Q: An isoleucine with arginines nearby marks the site on our target, an alpha/beta fold hydrolase from Verrucomicrobiae.

The target sequence is: MPIYALHGNLGAPSDWDRIGLDELVARNLWAESDRNFRTWAIDFCTEIPAGSENVLVGYSMGGRLTLHALIAAPDLWKRAVIVSAHPGLECPEDRLARRSSDQVWAKHARELPWEEFLQKWNAQGVLAGQEPSAAQRELESRRESVARAFENWSLGAQEDLRERLARISTPVTWVTGERDAKFSALAAEMAALMPNGEHVVLPDCGHRVLFEKPEALARLLGS

The starting minibinder is: SLILSDEELDALLRSMTVEEEDAFAAAYVAYRREFGDDDDFDALVDSFKEYGLDPEFLYPIFA

The two are predicted to dock like this:
């Protein structure tokens, strides 16, 4: 049973190597960021091979793409796992502000020296000022694709998906870290709203669940 | 051809209500996964009916 896995922003397919499951099929989203949420979701779902039960998992930005793939083809997926991902900003003014700030990030991705861009990105609170990884440095060769992802897959370019998701019967598990109060509240709301929704809170874990608790995530995907 | 380009698909989806958009996406995906590049208009009509869309939607799109 294949598990399609979608990485986060400034991430890589190899981020999923820490899960250690043979059935995991990690997508390279940087090959696909010239599409908006809806056209990406339709193209992605049409490419899924016939004749298998499919699981979908997405982390952060990849989790938001996962939500769009669920909406595009709810019957395609046996179940989905949403890791630290936002269902959409309710307020249009907040969406506009976020789109504007993500356009600035797109400009930085195109124009800044790559090391400087990565240090600005990693200085954000949830990333705790971590040093740029080898995988992040390798993304310099795809910097236009990174910039397009900031534009096309901005949380400000995403609609509020709550009403659409409330109509989906596919089993969905929302996973968040205990220390991530904002996303845990969003996940609890979504688990209650969705017909077959579930929320799993991981103890002693922040926003970066994939990196902090890969073994717990592997158990959820393997079950 | 019954295959829409990304530009055609994006323009079409933006012209729909939310309910129409979601039903169209599901019907189109189901058709594309079964038939790939093959044109089978009757199968596309059947997919639209299964997802609750009026097949008369298809004529202006694929004519």
């Amino acid at each position: 049973m294949p598990i399609y896995a979608l990485h986060g922003n400034l991430g890589a397919p190899s981020d999923w190597d820490r899960i250690g499951l043979d059935e995991l099929v990690a997508r390279n989203l940087w090959a696909e960021s010239d599409r908006n949420f809806r056209t990406w979701a339709i193209d992605f779902c049409t490419e899924i091979p016939a004749g298998s039960e499919n699981v979908l998992v997405g982390y952060s930005m990849g989790g938001r793409l996962t939500l769009h793939a669920l909406i595009a083809a709810p019957d395609l997926w046996k179940r989905a796992v949403i890791v630290s991902a936002h269902p959409g900003l309710e307020c249009p003014e907040d969406r506009l502000a976020r789109r504007s700030s993500d356009q600035v990030w797109a400009k930085h991705a195109r124009e800044l020296p790559w090391e400087e861009f990565l240090q600005k990105w990693n200085a954000q609170g949830v990333l705790a000022g971590q040093e740029p990884s080898a995988a992040q440095r390798e993304l310099e060769s795809r910097r236009e694709s990174v910039a397009r992802a900031f534009e096309n897959w901005s949380l400000g370019a995403q609609e509020d998906l709550r009403e659409r998701l409330a109509r989906i019967s596919t089993p969905v598990t929302w996973v968040t870290g205990e220390r991530d109060a904002k996303f845990s509240a969003l996940a609890a709301e979504m688990a209650a709203l969705m017909p077959n929704g579930e929320h799993v809170v991981l103890p002693d874990c922040g926003h970066r669940v994939l990196f902090e608790k890969p073994e717990a995530l592997a158990r959820l995907l393997g079950s | 051809s019954l295959i829409l380009s990304d530009e055609e698909l994006d323009a079409l989806l933006r012209s729909m209500t939310v309910e129409e958009e979601d039903a169209f996406a599901a019907a189109y995906v189901a058709y594309r996964r079964e038939f790939g590049d093959d044109d089978d208009f009757d199968a596309l009509v059947d997919s639209f009916k299964e997802y609750g869309l009026d097949p008369e939607f298809l004529y202006p799109i694929f004519a």

How do they meet?

A: The binder's first two helices lie against the target helix carrying that isoleucine, I42, and its second helix also reaches the target's A72, R164 and R167. All structures and outcomes here are computed predictions about the interface, not measurements.

Q: Mutations are always in the binder, and each round is compared with the running best. Is the interaction likely to be reinforced by V29->I, in the second helix?

A: No, likely undermined. V29 rests against the target's I42 and C45. Isoleucine adds T46 and A72, but the binder's A26 loses its backbone hydrogen bond to A72. The extra bulk may nudge the helix away in this setting.

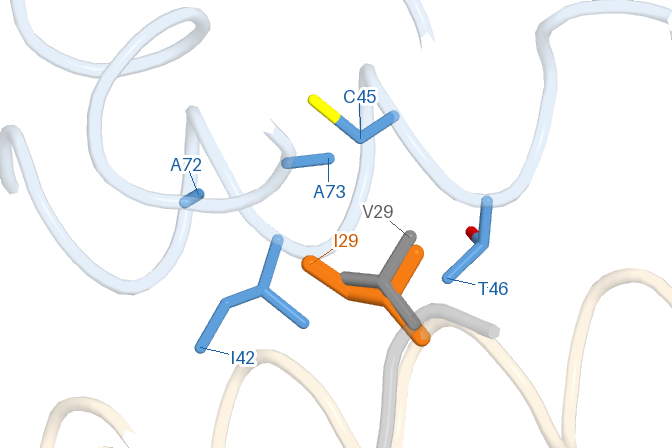
V29->I near the target's I42, C45, T46, A72 and A73, with the old side chain gray, the new one orange and target residues blue. Here and below, any dashes link polar atoms that lie close in one sampled model; the description keeps to bonds found in a majority of the models.

Q: What happens to binding with S5->T, in the loop before the first helix?

A: It likely stays put. Neither side chain keeps up a contact with the target, so the starting design remains the running best.

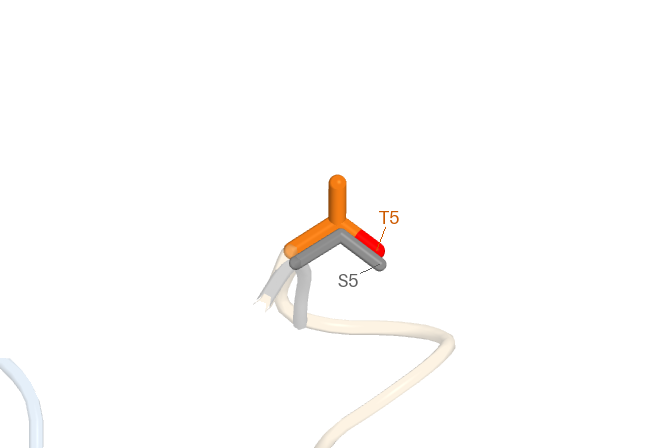
S5->T, with no target residue near enough to draw.

Q: Would dropping E21->L, in the second helix, mean missing a better binder?

A: No, predicted binding declines sharply. E21 forms salt bridges with the target's R38 and R164. Leucine has no charge to offer them, which may be why the variant cannot be placed reliably.

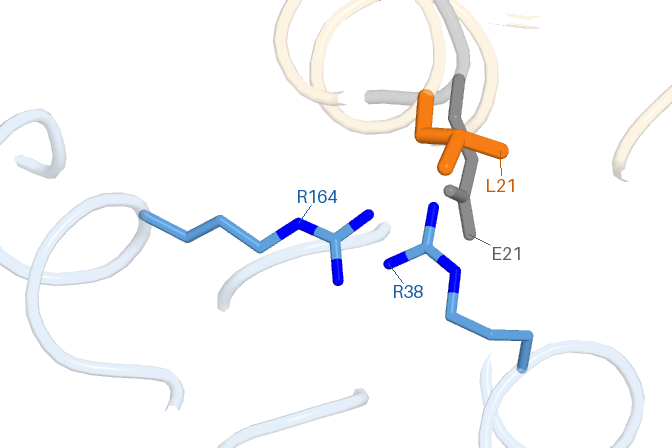
E21->L laid onto the earlier pose, beside the target's R38 and R164.

Q: Any binding benefit from S5->T, L13->T and V29->L together?

A: Yes, a predicted benefit, and all three enter the running best. In the first helix, L13 only grazes the target's R38 and I42, whereas threonine hydrogen-bonds to R38. L29 trades the target's I42 for T46 while keeping C45, and T5 brushes R35 and T39.

The binder's L4 also gains a backbone hydrogen bond to R35, and its D6 gains one to the backbone of N36 while leaving the like-charged D43. Its D10 lets go of N36, and its V18 of R164. No single mutation can take the credit.

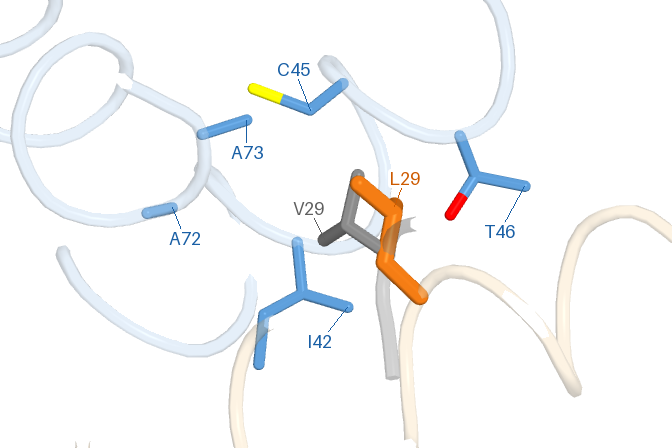
V29->L among the target's I42, C45, T46, A72 and A73.

Q: Is the R32->Q variant, changed in the second helix, a stronger binder than the running best?

A: No, it is predicted to be far weaker, with no dependable placement. Despite sitting near the target's positive R35, R32 forms a salt bridge with D43 and leans on T46. Shorter, neutral glutamine presumably cannot replace that pairing.

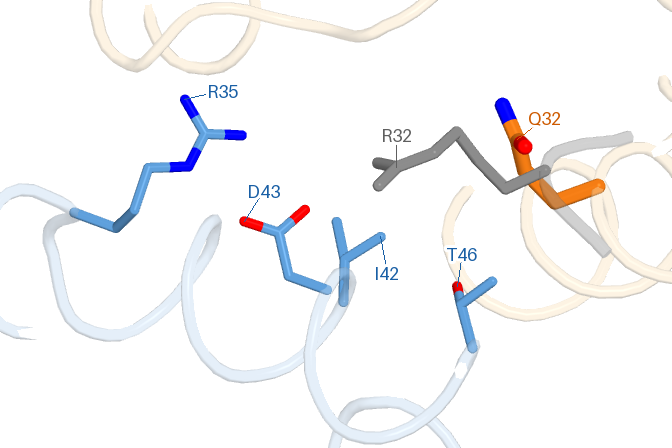
R32->Q near the target's R35, I42, D43 and T46.

Q: Does D6->Y, in the first helix, favor binding or disfavor it?

A: The prediction strongly disfavors it. D6 nestles against the target's N36, hydrogen-bonding to its backbone and to T39. The tyrosine variant's position is uncertain, but a large ring seems ill suited to this close polar fit.

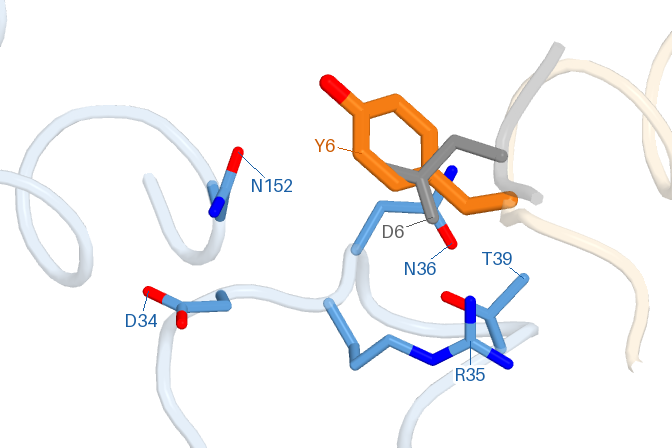
D6->Y laid onto the earlier pose, near the target's D34, R35, N36, T39 and N152.

Q: Is the interaction likely to be reinforced by T13->D?

A: No, likely undermined. Threonine's hydrogen bond and packing with the target's R38 give way to a salt bridge, but the binder's D10 loses its own bridge to R38. The acids may compete for that arginine, and a new bridge from the binder's D22 to R164 does not make up the difference.

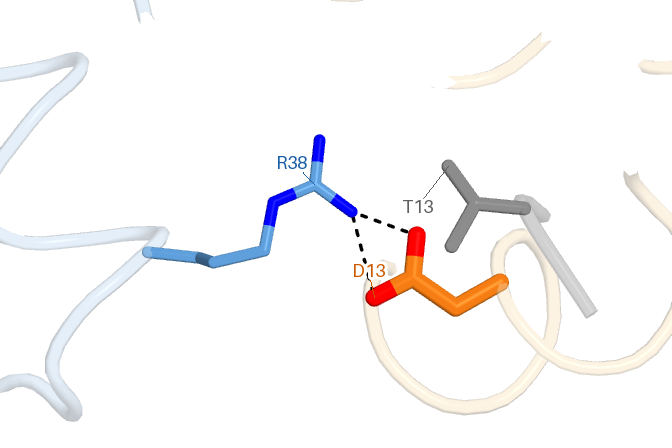
T13->D beside the target's R38.

Q: What happens to binding with I3->V, E21->P and F24->L?

A: It likely goes down steeply. Loop position 3 skims the target's R35 either way, and position 24, in the second helix, has no lasting contact. Proline gives up E21's salt bridge to R164 and may distort the helix. The binder's T13 also loses its hydrogen bond to R38, though D10 and D22 gain links to N36 and R164. Proline is the natural suspect, but it is not tested alone.

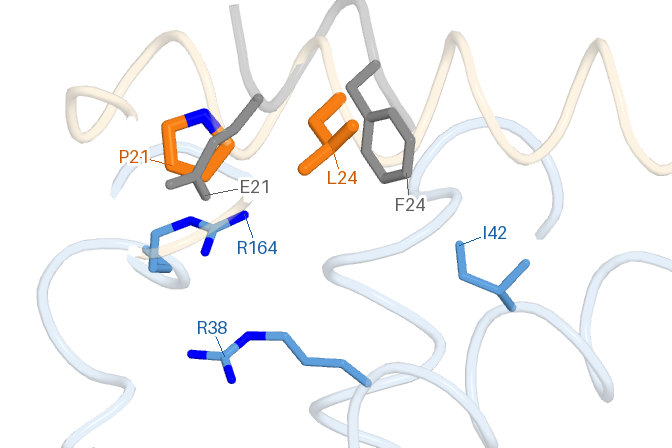
E21->P and F24->L, with the target's R38, I42 and R164.

Q: Would leaving out D22->K, in the second helix, cost us a better binder?

A: No, binding is expected to fall a long way. D22 forms a salt bridge with the target's R167, while lysine finds no stable partner. Its positive charge is probably unwelcome there.

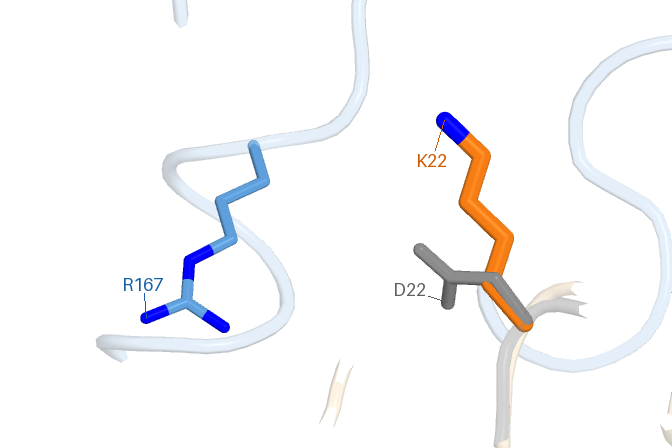
D22->K beside the target's R167.

Q: Any binding benefit from combining D6->E, E21->V and R32->S?

A: None. The set is a large predicted liability, with no trustworthy placement. It lengthens the side chain that bonds to the target's N36 and T39, and removes the charges that pair with R164 and D43. Their separate costs cannot be told apart.

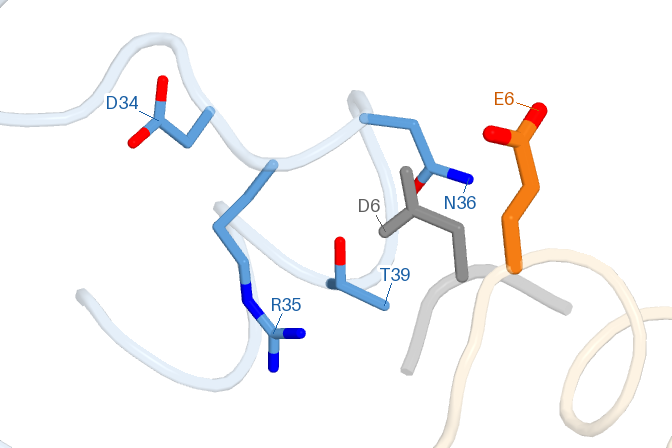
D6->E laid onto the earlier pose, near the target's D34, R35, N36 and T39.

Q: Is the R32->W variant a stronger binder than the running best?

A: No, far weaker in the prediction, and its position on the target is unresolved. Tryptophan offers bulk but, like glutamine, cannot form arginine's salt bridge to the target's D43. That suggests the charge matters.

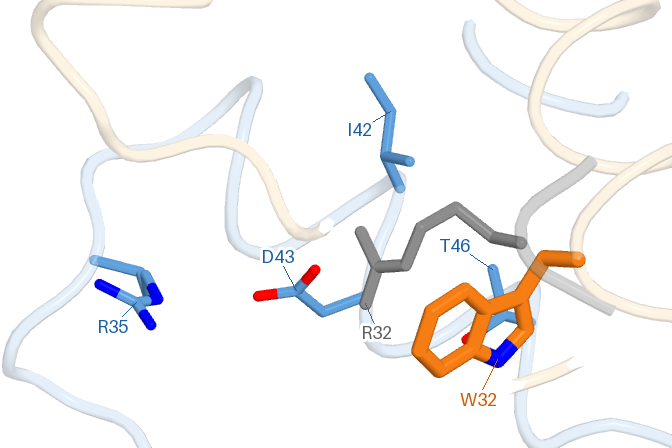
R32->W near the target's R35, I42, D43 and T46.

Q: Does L4->M, in the opening loop, favor binding or disfavor it?

A: The prediction favors it, so M4 joins the running best. Both residues hydrogen-bond to the target's R35 through their backbone, and the contacts do not explain the gain.

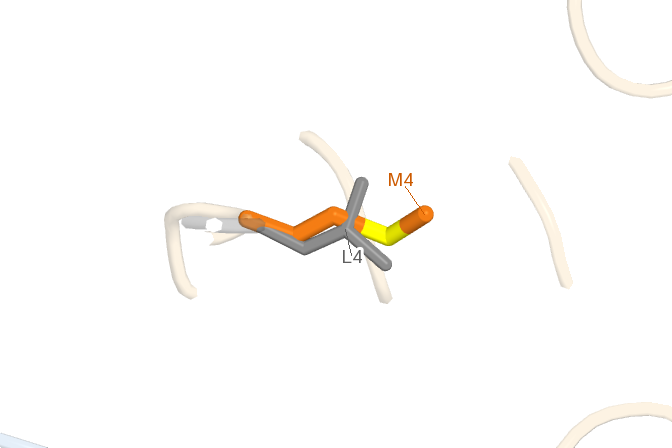
L4->M, with no target residue near enough to draw.

Q: Is the interaction likely to be reinforced by L29->I?

A: Yes, likely reinforced, and I29 is carried forward. Leucine here rests on the target's C45, while isoleucine spreads light contact over I42, C45, T46, A72 and A73. Isoleucine loses to valine in the first round, so its value seems to depend on the surrounding binder and on what it replaces.

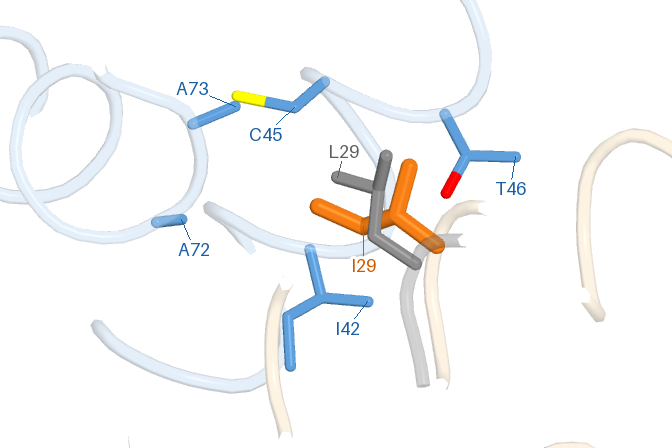
L29->I among the target's I42, C45, T46, A72 and A73.

Q: What happens to binding with Y28->S, in the second helix?

A: It likely drops a great deal. Serine still meets the target's I42, but presumably covers this hydrophobic side chain less well than a ring does. The binder's D22 loses its bridge to R167, and its R32 shifts from T46 to I42. New contacts from its D6 to R35 and its I29 to C45 do not compensate.

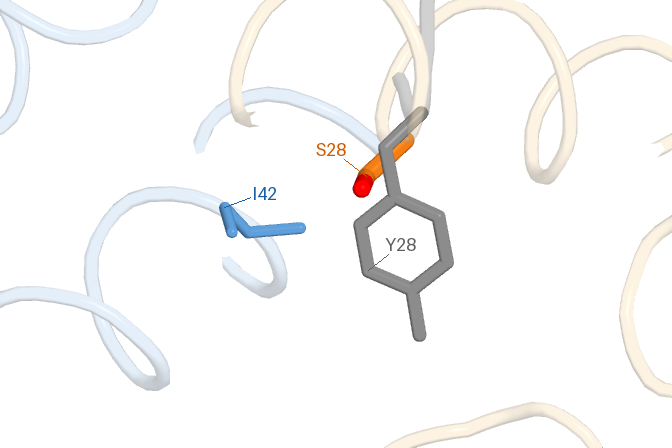
Y28->S against the target's I42.

Q: Would skipping R33->N, also in the second helix, mean missing a better binder?

A: No, modelled binding declines heavily. R33 lies along the target's T46 and hydrogen-bonds to the backbone of C45 and I48. Asparagine seems too short for those bonds and only brushes T46, though the binder's I29 now settles against that threonine.

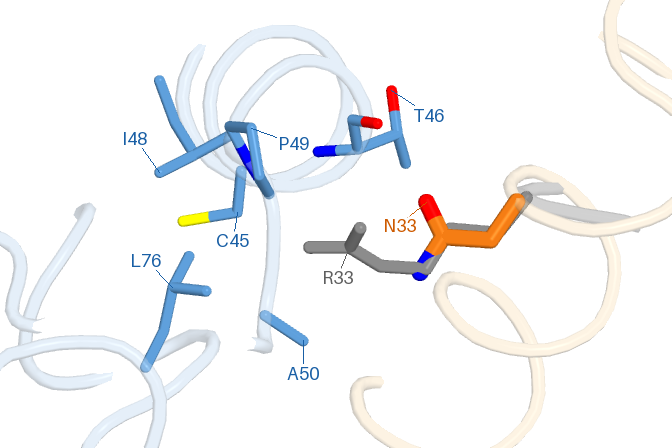
R33->N near the target's C45, T46, I48, P49, A50 and L76.

Q: Any binding benefit from A25->I, in the same helix?

A: None, it is a predicted liability. A25 sits against the target's A72. Isoleucine keeps that contact and adds I42, which the binder's L9 now meets too. The contacts leave the decline unexplained, though crowding is possible.

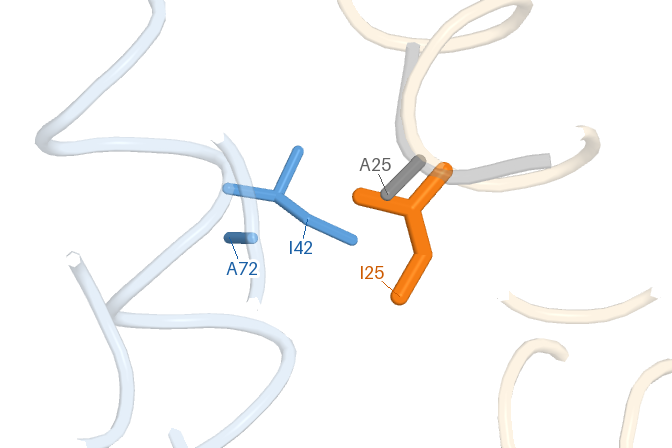
A25->I beside the target's I42 and A72.

Q: Which design is best overall?

A: The one carrying L4->M, S5->T, L13->T and V29->I. It is predicted to bind far better than the start, with a confidently modelled interface.

Its sequence is: SLIMTDEELDALTRSMTVEEEDAFAAAYIAYRREFGDDDDFDALVDSFKEYGLDPEFLYPIFA

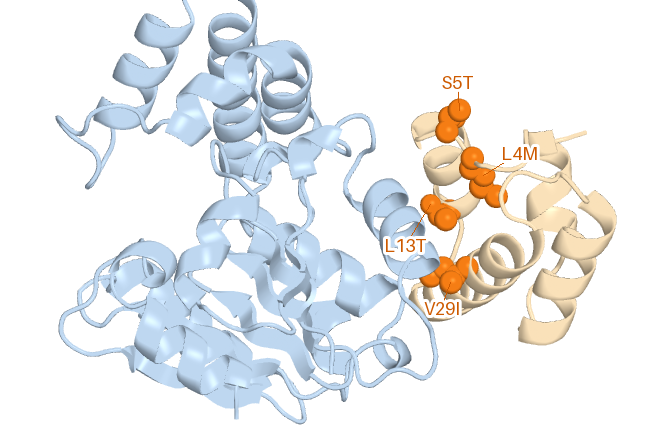
The final complex, with the target pale blue, the binder pale orange and side chains that differ from the start as orange spheres.

Q: What does this target want from a binder?

A: The predictions favor acids at binder positions 21 and 22, facing the target's R38, R164 and R167. They favor arginine at 32 to pair with D43, and at 33 to reach the backbone of C45 and I48. Around the target's I42 and A72, they prefer tyrosine at 28, a small residue at 25 and, in the final setting, isoleucine at 29. Toward the binder's N-terminus, they favor aspartate at 6 for N36 and T39, threonine over aspartate at 13 for R38, and methionine over leucine at 4.

They argue against removing or reversing those paired charges, adding bulk at 6 or 25, and shortening 28 or 33. An added contact or salt bridge is no assurance of better predicted binding, especially when it displaces an existing one.